Student: The target is an actinomycete protein of the polyketide cyclase / dehydrase and lipid transport family: MIVLTDTVDASVDRVLDLLARRFGGVVGLDPARVEIDREHGRFAYQGGWWYRGEYEITKEAGRTRVTHRVINVAGWGSKWAVPLANKFFIGFRPQTTAGFRELLREAGQSH

The starting design is a 74-residue minibinder: SKEAKKEAIKEIEKLAKELKEAIKKNNKPEEIAIEFDKYTQKVIEFYKKKGFSNSEIQFSYLELDILMEKLLNQ

In silico complex, binder last:
């Protein structure tokens, strides 16, 4: 499991809007694979194999804390899902970290 | 652009079929992981060439997972 957390000088809604815009660019995405809860600051997406990404966005002392989790939810019937997902996490970690930092940098940019 | 995303989908589908064939040729988990890493790096390089940001590339991983589920179930 990958866990990244940091704070940003941006509203919860601005972070959610940026996330929605990024996932609006995923062509062919079934809307049912995206879960948005603006009231509780949650954004999640799940593929059909093993990949689930979650964002928790909360107010923290005048700033906003963003926590991103990448979770292996491989189906119980797939004997290759766990080994491949573990190797995939290792290969994904640098790109996931870079994407997280860029999201927060963009969210914190002055208007 | 919409055109860049259409080209990206075609390239991702091509690379995913190549990965499926590489998985068929290997039965050791560590060798499969190497091929998956190669595929991931090719996808990242293609998106960067087309001007996608790192966060946009990260979010393409959902499309990858959906496609791989379909290919592995064929």
């Amino acid at each position: 499991m990958i866990v990244l957390t940091d704070t940003v000088d941006a509203s919860v809604d601005r972070v959610l809007d940026l996330l929605a815009r990024r996932f609006g660019g995923v062509v062919g995405l079934d809307p049912a694979r995206v879960e948005i809860d603006r009231e509780h600051g949650r954004f999640a997406y799940q593929g059909g194999w093993w990949y689930r990404g979650e964002y928790e966005i909360t107010k923290e002392a005048g700033r906003t804390r963003v926590t991103h989790r990448v979770i292996n939810v491989a189906g119980w019937g797939s004997k290759w899902a766990v080994p491949l997902a573990n190797k995939f996490f290792i290969g994904f970690r640098p790109q996931t970290t870079a994407g997280f930092r860029e999201l927060l940098r963009e969210a914190g940019q002055s208007h | 652009s919409k055109e860049a995303k259409k080209e990206a989908i075609k390239e991702i589908e091509k690379l995913a079929k190549e990965l499926k064939e590489a998985i068929k040729k290997n039965n050791k988990p560590e060798e499969i992981a190497i091929e998956f890493d190669k595929y991931t790096q090719k996808v990242i390089e293609f998106y960067k060439k087309k001007g996608f940001s790192n966060s946009e590339i990260q979010f393409s991983y959902l499309e990858l997972d959906i496609l791989m589920e379909k290919l592995l179930n064929q």

How does it sit?

Tutor: All structures and outcomes here are computed predictions, untested by experiment. The binder's third helix makes most of the contacts, running from the target's Glu102 past Phe23 and Tyr51 to the loop around Trp49. The second helix lies against the target's Trp80, Phe88 and Phe92, and the first touches Gly25 and Val27. Each trial is compared with the reference, the best design so far. Substituted residues are always the binder's, and the partners named for them are the target's.

Student: The first trial is Thr40→Ile, in the second helix, where threonine rests on Phe92. What happens?

Tutor: Predicted binding is about the same, so the reference stays. Isoleucine also reaches Phe88, but hydrogen bonds to the target's Glu102 rearrange, and there is no net benefit.

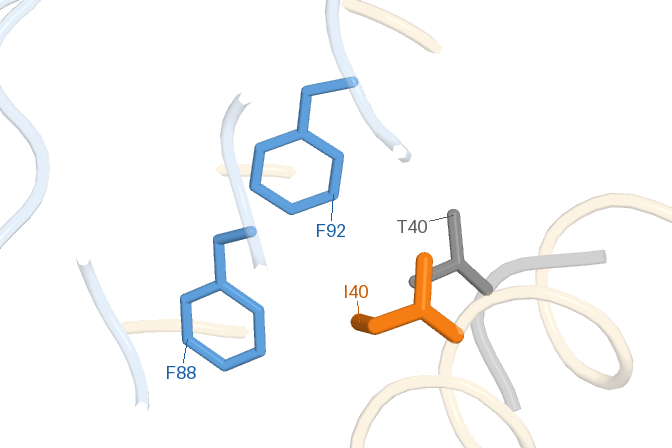
Thr40→Ile beside Phe88 and Phe92, with the old side chain gray, the new one orange and target residues blue. Only one of the repeated predictions is pictured each time, with dashes for its possible hydrogen bonds; a bond that most other predictions lack is treated as absent in the text.

Student: What about Lys5→Ile, Asn54→Glu, Phe59→Lys and Glu69→Ile together? Lys5 hydrogen-bonds to the Gly25 backbone and Asn54 to Glu102. Phe59 lies on Arg22, Phe23 and Val26, and Glu69 on Gly48 and Trp49.

Tutor: The combination is predicted to impair binding, and the binder cannot be placed reliably. Putting one charge into an aromatic contact and another beside Glu102 may hurt, but no substitution can be singled out.

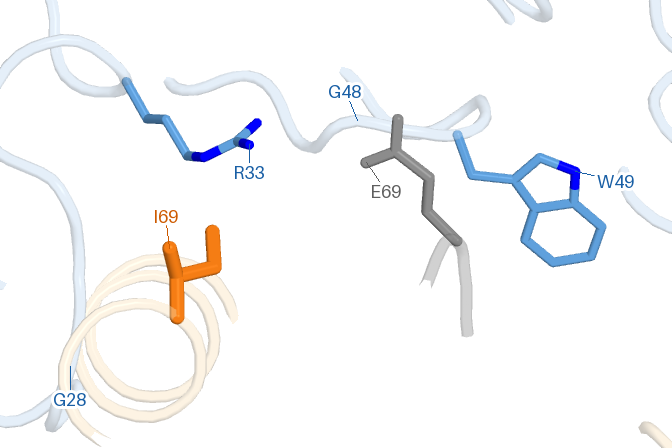
Glu69→Ile, overlaid on the earlier pose, near the target's Arg33, Gly48 and Trp49.

Student: In the third helix, Leu62 nestles among Phe23, Leu29 and Tyr45. How does Leu62→Phe fare?

Tutor: Expected affinity hardly changes, and the reference stands. The ring keeps those partners and adds Arg33, Gln46, Gly47 and Tyr51. The pocket apparently accepts a larger hydrophobic group without rewarding it.

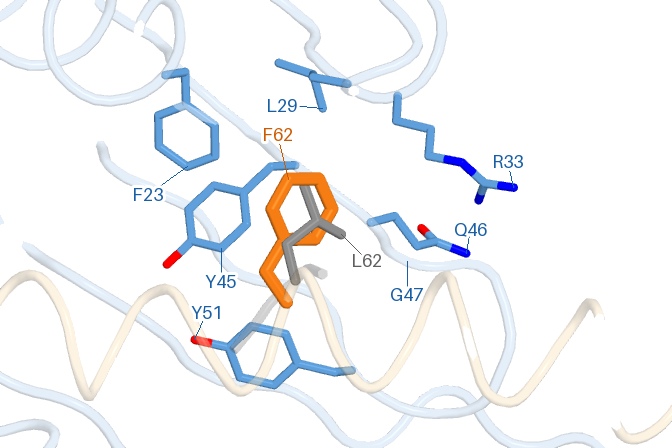
Leu62→Phe among the target's Phe23, Leu29, Tyr45 and Tyr51.

Student: And Ile32→Phe, where the second helix leans on Trp80?

Tutor: The modelled interface holds level, so leave it aside. Phenylalanine spreads onto Trp49 and Leu84 too, but touching more residues need not mean fitting better.

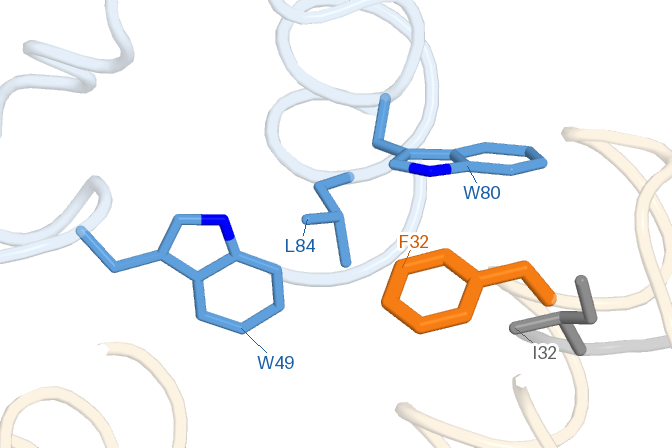
Ile32→Phe with the target's Trp49, Trp80 and Leu84.

Student: What does Lys5→Leu do, given lysine's hydrogen bond to the Gly25 backbone?

Tutor: It is expected to reduce affinity, and no dependable pose emerges. Leucine's side chain has neither a charge nor a hydrogen-bond donor, and either may matter at this edge.

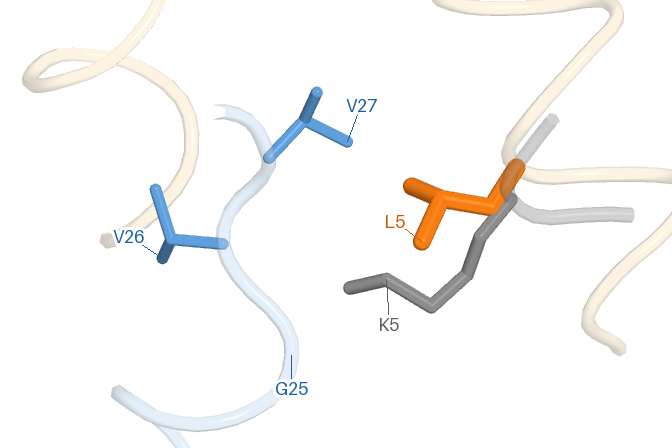
Lys5→Leu near the target's Gly25, Val26 and Val27.

Student: Take Lys5→Arg, Thr40→Val, Ser55→Val and Glu63→Ala together. The old residues meet Gly25, Phe92, Arg22 and Val26 respectively, Ser55 through a hydrogen bond.

Tutor: Predicted binding is essentially unchanged, and we keep the reference. Arg5 rests on Val27 and Val40 on Phe88, while Ala63 only grazes Leu29. Val55 fits against Arg22, Gly99, Glu102 and Leu103. The set is tolerated, though gains and losses could be cancelling.

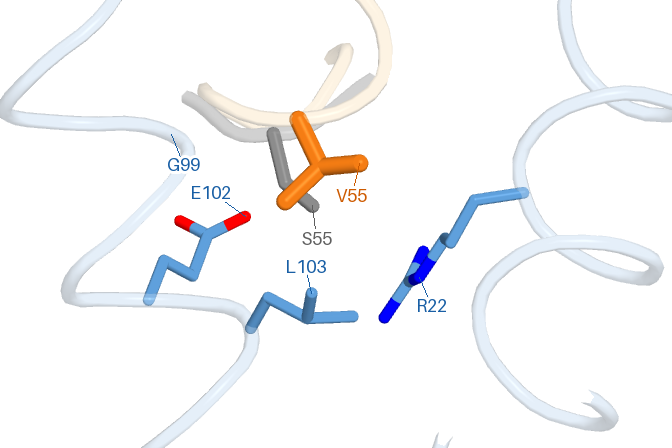
Ser55→Val amid the target's Arg22, Gly99, Glu102 and Leu103.

Student: Ile9, in the first helix, lies against Val27. What comes of Ile9→Lys?

Tutor: This is expected to enhance affinity, and it becomes the reference. Lysine has no persistent partner in this model, although the binder's Phe36 now reaches Trp50. The contacts offer little explanation; perhaps a charged residue suits a partly exposed position.

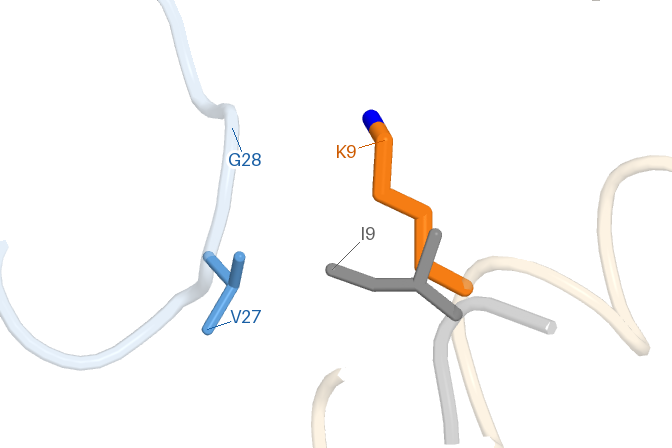
Ile9→Lys beside the target's Val27 and Gly28.

Student: In this reference, Lys5 has no lasting contact with the target. What about Lys5→Met?

Tutor: The modelled interface deteriorates. Methionine only brushes Gly24 and Gly25. Since leucine also loses ground and arginine is tolerated within a group, positive charge may be useful here even without a fixed partner.

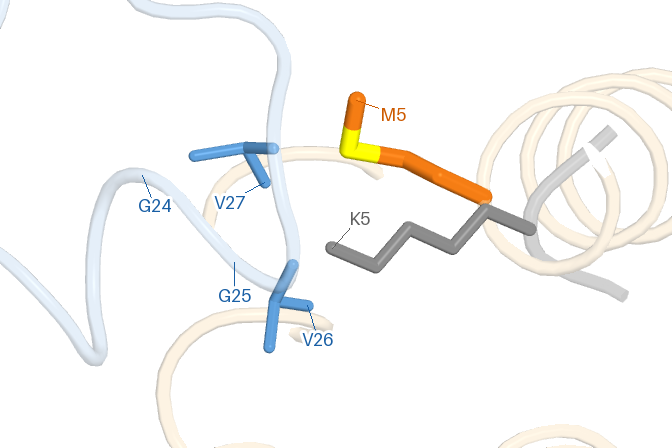
Lys5→Met near the target's Gly24, Gly25 and Val27.

Student: Glu63, in the third helix, skims Val26 and Val27. How does Glu63→Leu turn out?

Tutor: It is predicted to impair binding. Leucine makes only glancing contact with Val27 and Leu29, and the binder's Phe36 loses Trp50. A bulky hydrophobic group probably finds too little burial here.

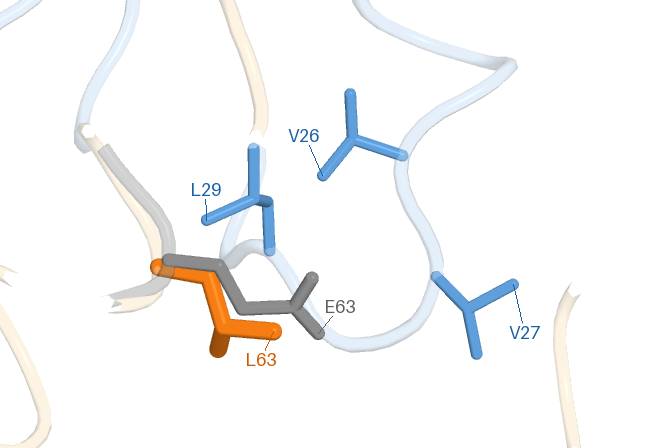
Glu63→Leu by the target's Val26, Val27 and Leu29.

Student: And Lys48→Asn, in the second helix, where lysine just reaches Gln95?

Tutor: Affinity is expected to fall. The shorter asparagine finds no regular partner, and the binder's Asn54 loses its hydrogen bonds to Glu102. The effect may be indirect, through charge or helix stability.

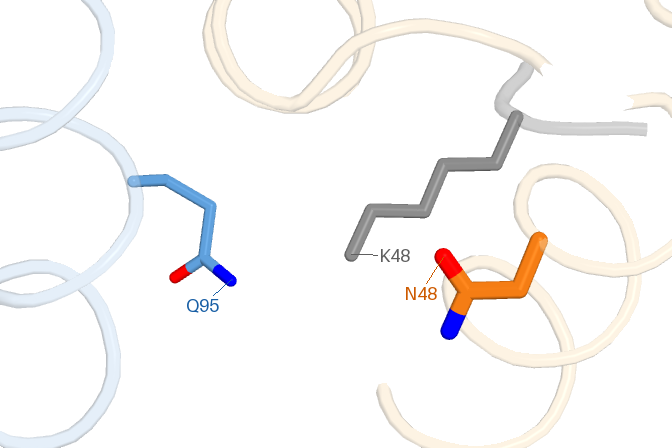
Lys48→Asn near the target's Gln95.

Student: Pro29 starts the second helix and now sits on Pro83. What does Pro29→Ala give?

Tutor: The modelled interface deteriorates. Alanine meets Trp80 instead, while the binder's Phe36 loses Trp50 and its Leu62 loses Tyr51. Proline's rigid ring may help set the helix in position.

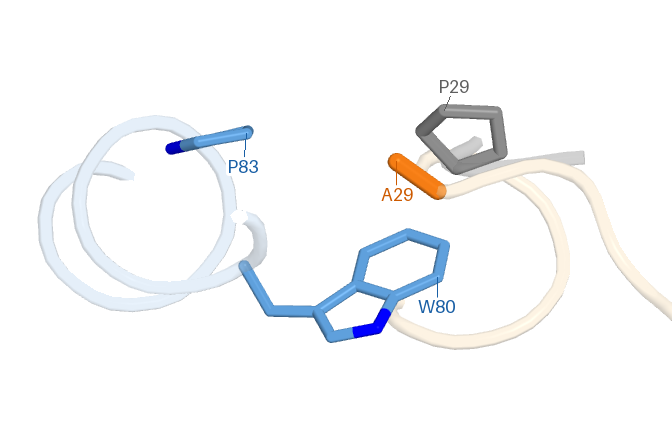
Pro29→Ala near the target's Trp80 and Pro83, with the old binder overlaid on the new pose.

Student: What about Ile66→Leu, in the third helix? Isoleucine contacts Arg33 and Gly47.

Tutor: Reduced affinity is expected. Leucine keeps Arg33 but trades Gly47 for Gly28, and the binder's Glu69 comes off Trp49. The side chains are isomers, so branching probably matters to the fit.

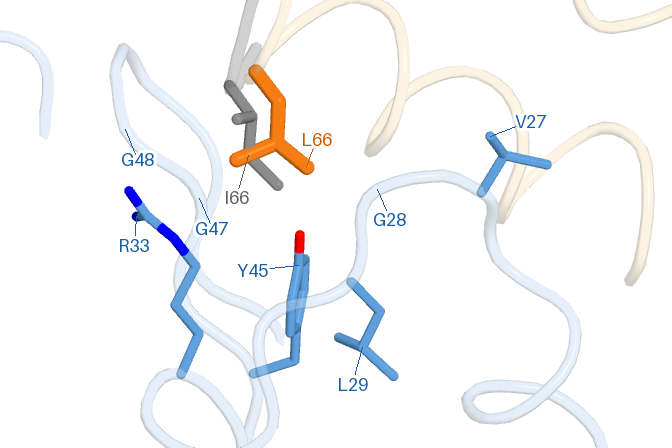
Ile66→Leu among the target's Gly28, Arg33 and Gly47.

Student: Phe36, in the second helix, is surrounded by Trp49, Trp50, Phe88 and Phe92. How does Phe36→His do?

Tutor: The modelled interface improves, and this is carried forward alongside Lys9. Histidine gives up Phe92, keeps the other neighbours and hydrogen-bonds to Trp50. It likely suits this cluster by pairing a flat ring with a polar group.

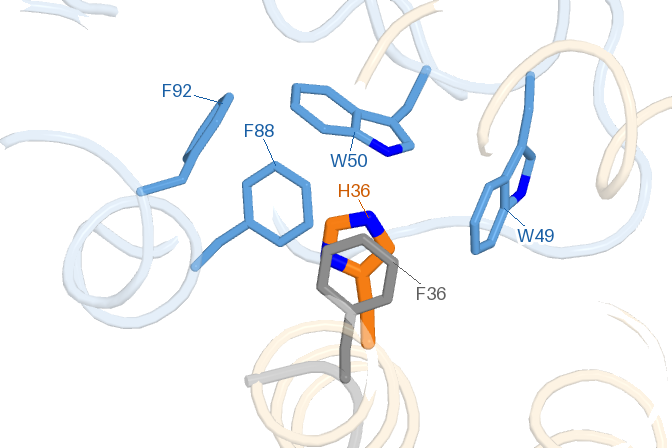
Phe36→His with the target's Trp49, Trp50, Phe88 and Phe92.

Student: Consider Pro29→Leu, Glu30→Ala, Glu63→Ser and Asp65→Arg together. Pro29 rests on Pro83, Glu30 grazes it, and Glu63 has no consistent partner. Asp65 hydrogen-bonds to the backbone from Gly48 through Tyr51, and to the Trp50 side chain.

Tutor: These are predicted to impair binding severely, leaving no trustworthy pose. Backbone NH groups can cradle a small carboxylate, whereas arginine is long and positive. That makes position 65 a suspect, though this trial cannot apportion blame.

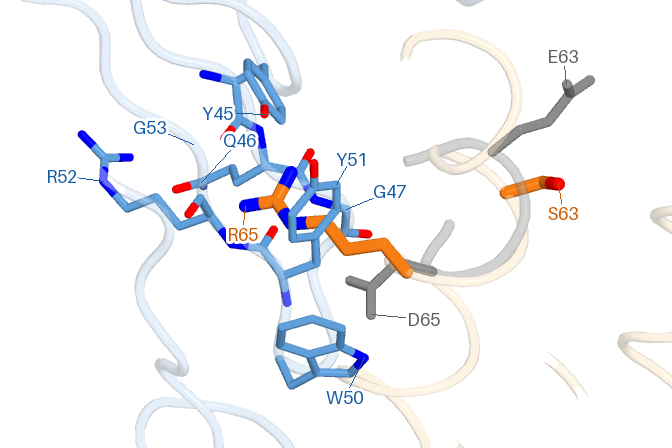
Asp65→Arg and Glu63→Ser, overlaid on the earlier pose, near the target's Gly47, Trp50 and Tyr51.

Student: How about Asn54→Pro, Ser55→Phe, Tyr61→Ile and Glu69→Asp, all in the third helix? Asn54 lies on Ala98 and Glu102, while Ser55 touches Arg22 and hydrogen-bonds to Gly99 and Glu102. Tyr61 meets Tyr51, Phe92 and Gln95, and Glu69 meets Gly48 and Trp49.

Tutor: The set is expected to enhance affinity greatly, and all four join the reference. Pro54 stays on Ala98 and Glu102. Phe55 covers Arg22 and Phe23, keeping a backbone hydrogen bond to Glu102. Ile61 retains Tyr51 and Phe92, and Asp69 forms a salt bridge with Arg33. Proline may steady the start of the helix while the ring and the ion pair secure opposite ends, but the credit belongs to the group.

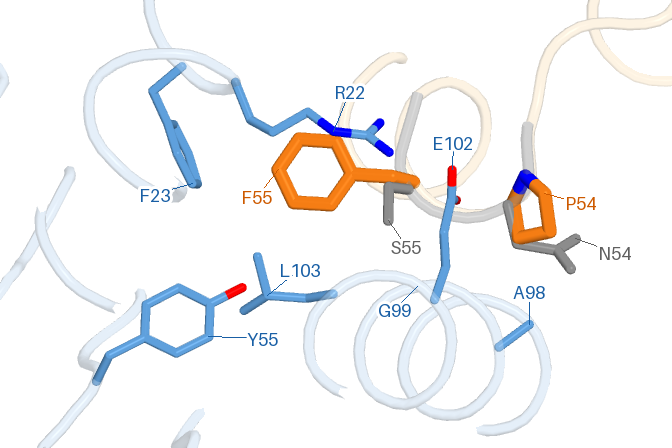
Ser55→Phe and Asn54→Pro near the target's Arg22, Phe23, Ala98 and Glu102.

Student: Gln58, also in that helix, hydrogen-bonds to Tyr51 and His68 and lies against Gln95 and Thr96. What follows from Gln58→Leu?

Tutor: The modelled interface deteriorates sharply, and the binder's placement becomes uncertain. Leucine is similar in size but lacks the amide, so it probably leaves polar target groups without partners.

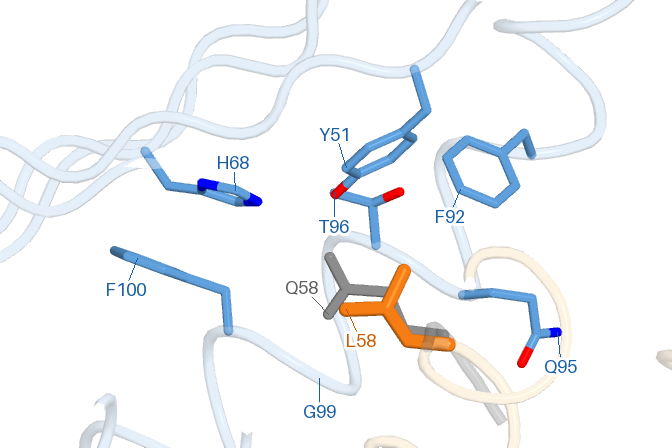
Gln58→Leu among the target's Tyr51, His68, Gln95 and Thr96.

Student: Ser53, in the loop before the third helix, hydrogen-bonds to Glu102. And with Ser53→Asn?

Tutor: Predicted binding weakens. Asparagine touches Glu102 without that bond, and the binder's Phe55 loses its backbone bond to the same residue. Serine's short hydroxyl seems better placed to organize this junction.

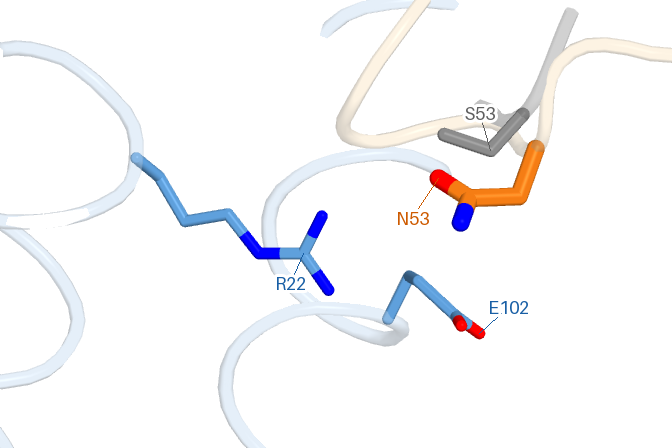
Ser53→Asn with the target's Arg22 and Glu102.

Student: What about Asp69→Ile? Aspartate pairs with Arg33 and touches Gly48.

Tutor: A large drop in affinity is expected. The pose shifts, isoleucine settles against Trp49 and Trp80, and the binder's His36 comes away from Trp49. The salt bridge probably helps hold the helix in register, and hydrophobic contact does not replace it.

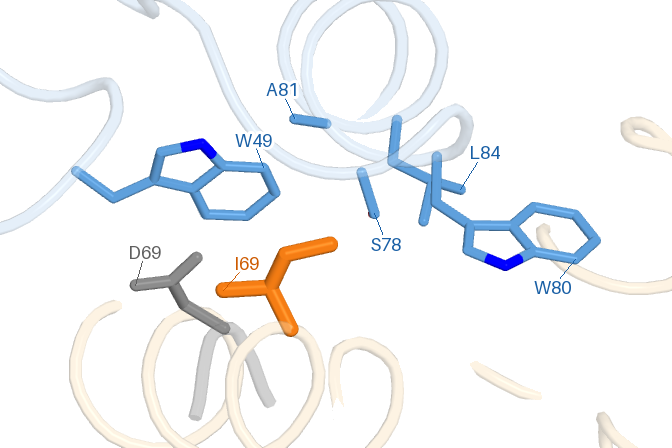
Asp69→Ile near the target's Trp49 and Trp80, with the old binder overlaid on the new pose.

Student: And Asp65→Phe alone? Aspartate still hydrogen-bonds along the backbone from Gly48 to Tyr51, and to the Trp50 side chain.

Tutor: It is predicted to impair binding heavily, with no credible pose. Despite the aromatic surroundings, a phenyl ring cannot replace those hydrogen bonds and may crowd the loop. This fits the earlier suspicion about arginine.

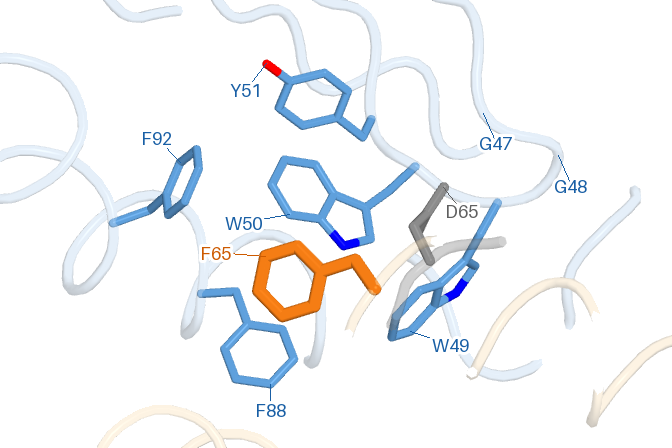
Asp65→Phe by the target's Gly48, Trp49, Trp50 and Tyr51.

Student: Which design comes out best overall?

Tutor: The one carrying Ile9→Lys, Phe36→His, Asn54→Pro, Ser55→Phe, Tyr61→Ile and Glu69→Asp. Its modelled interface is confidently placed and far better than the starting one. Its sequence is: SKEAKKEAKKEIEKLAKELKEAIKKNNKPEEIAIEHDKYTQKVIEFYKKKGFSPFEIQFSILELDILMDKLLNQ

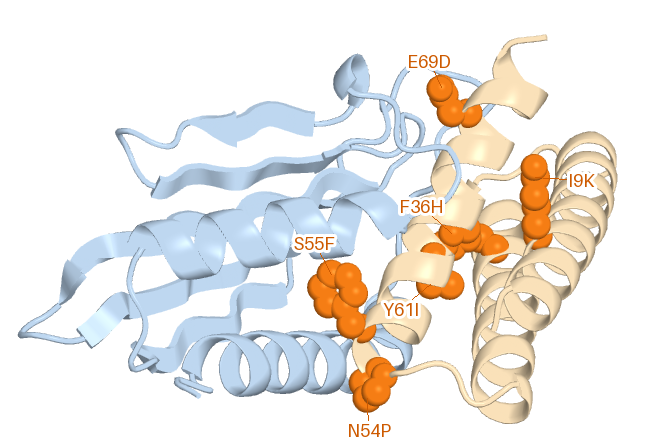
The final complex, with the target pale blue, the binder pale orange and side chains that differ from the start as orange spheres.

Student: So what does this target want from a binder?

Tutor: The predictions favor a helix anchored by well-placed polar groups. The binder's Gln58 supplies an amide for Tyr51 and His68, Asp65 a small carboxylate for the loop from Gly48 to Tyr51, and Asp69 a negative charge for Arg33. Hydrophobic replacements at these positions bring the largest predicted losses of any single substitutions. In support, the binder's Ser53 offers a hydroxyl to Glu102, and His36 a polar ring to Trp50.

Around these anchors, the predictions favor hydrophobic side chains of fitting shape: the binder's Phe59 and Leu62 against Phe23 and Tyr45, isoleucine rather than leucine at 66, and proline at 29. Pro54, Phe55 and Ile61 are favored as a set with Asp69. At the binder's edges, lysine is preferred at 5, 9 and 48.

They discourage aliphatic replacements at binder position 5, leucine at 63, and arginine or an aromatic ring at 65. Extra bulk at 32, 40 or 62 adds contact with no predicted gain, so it is no substitute for matching the target's polar groups.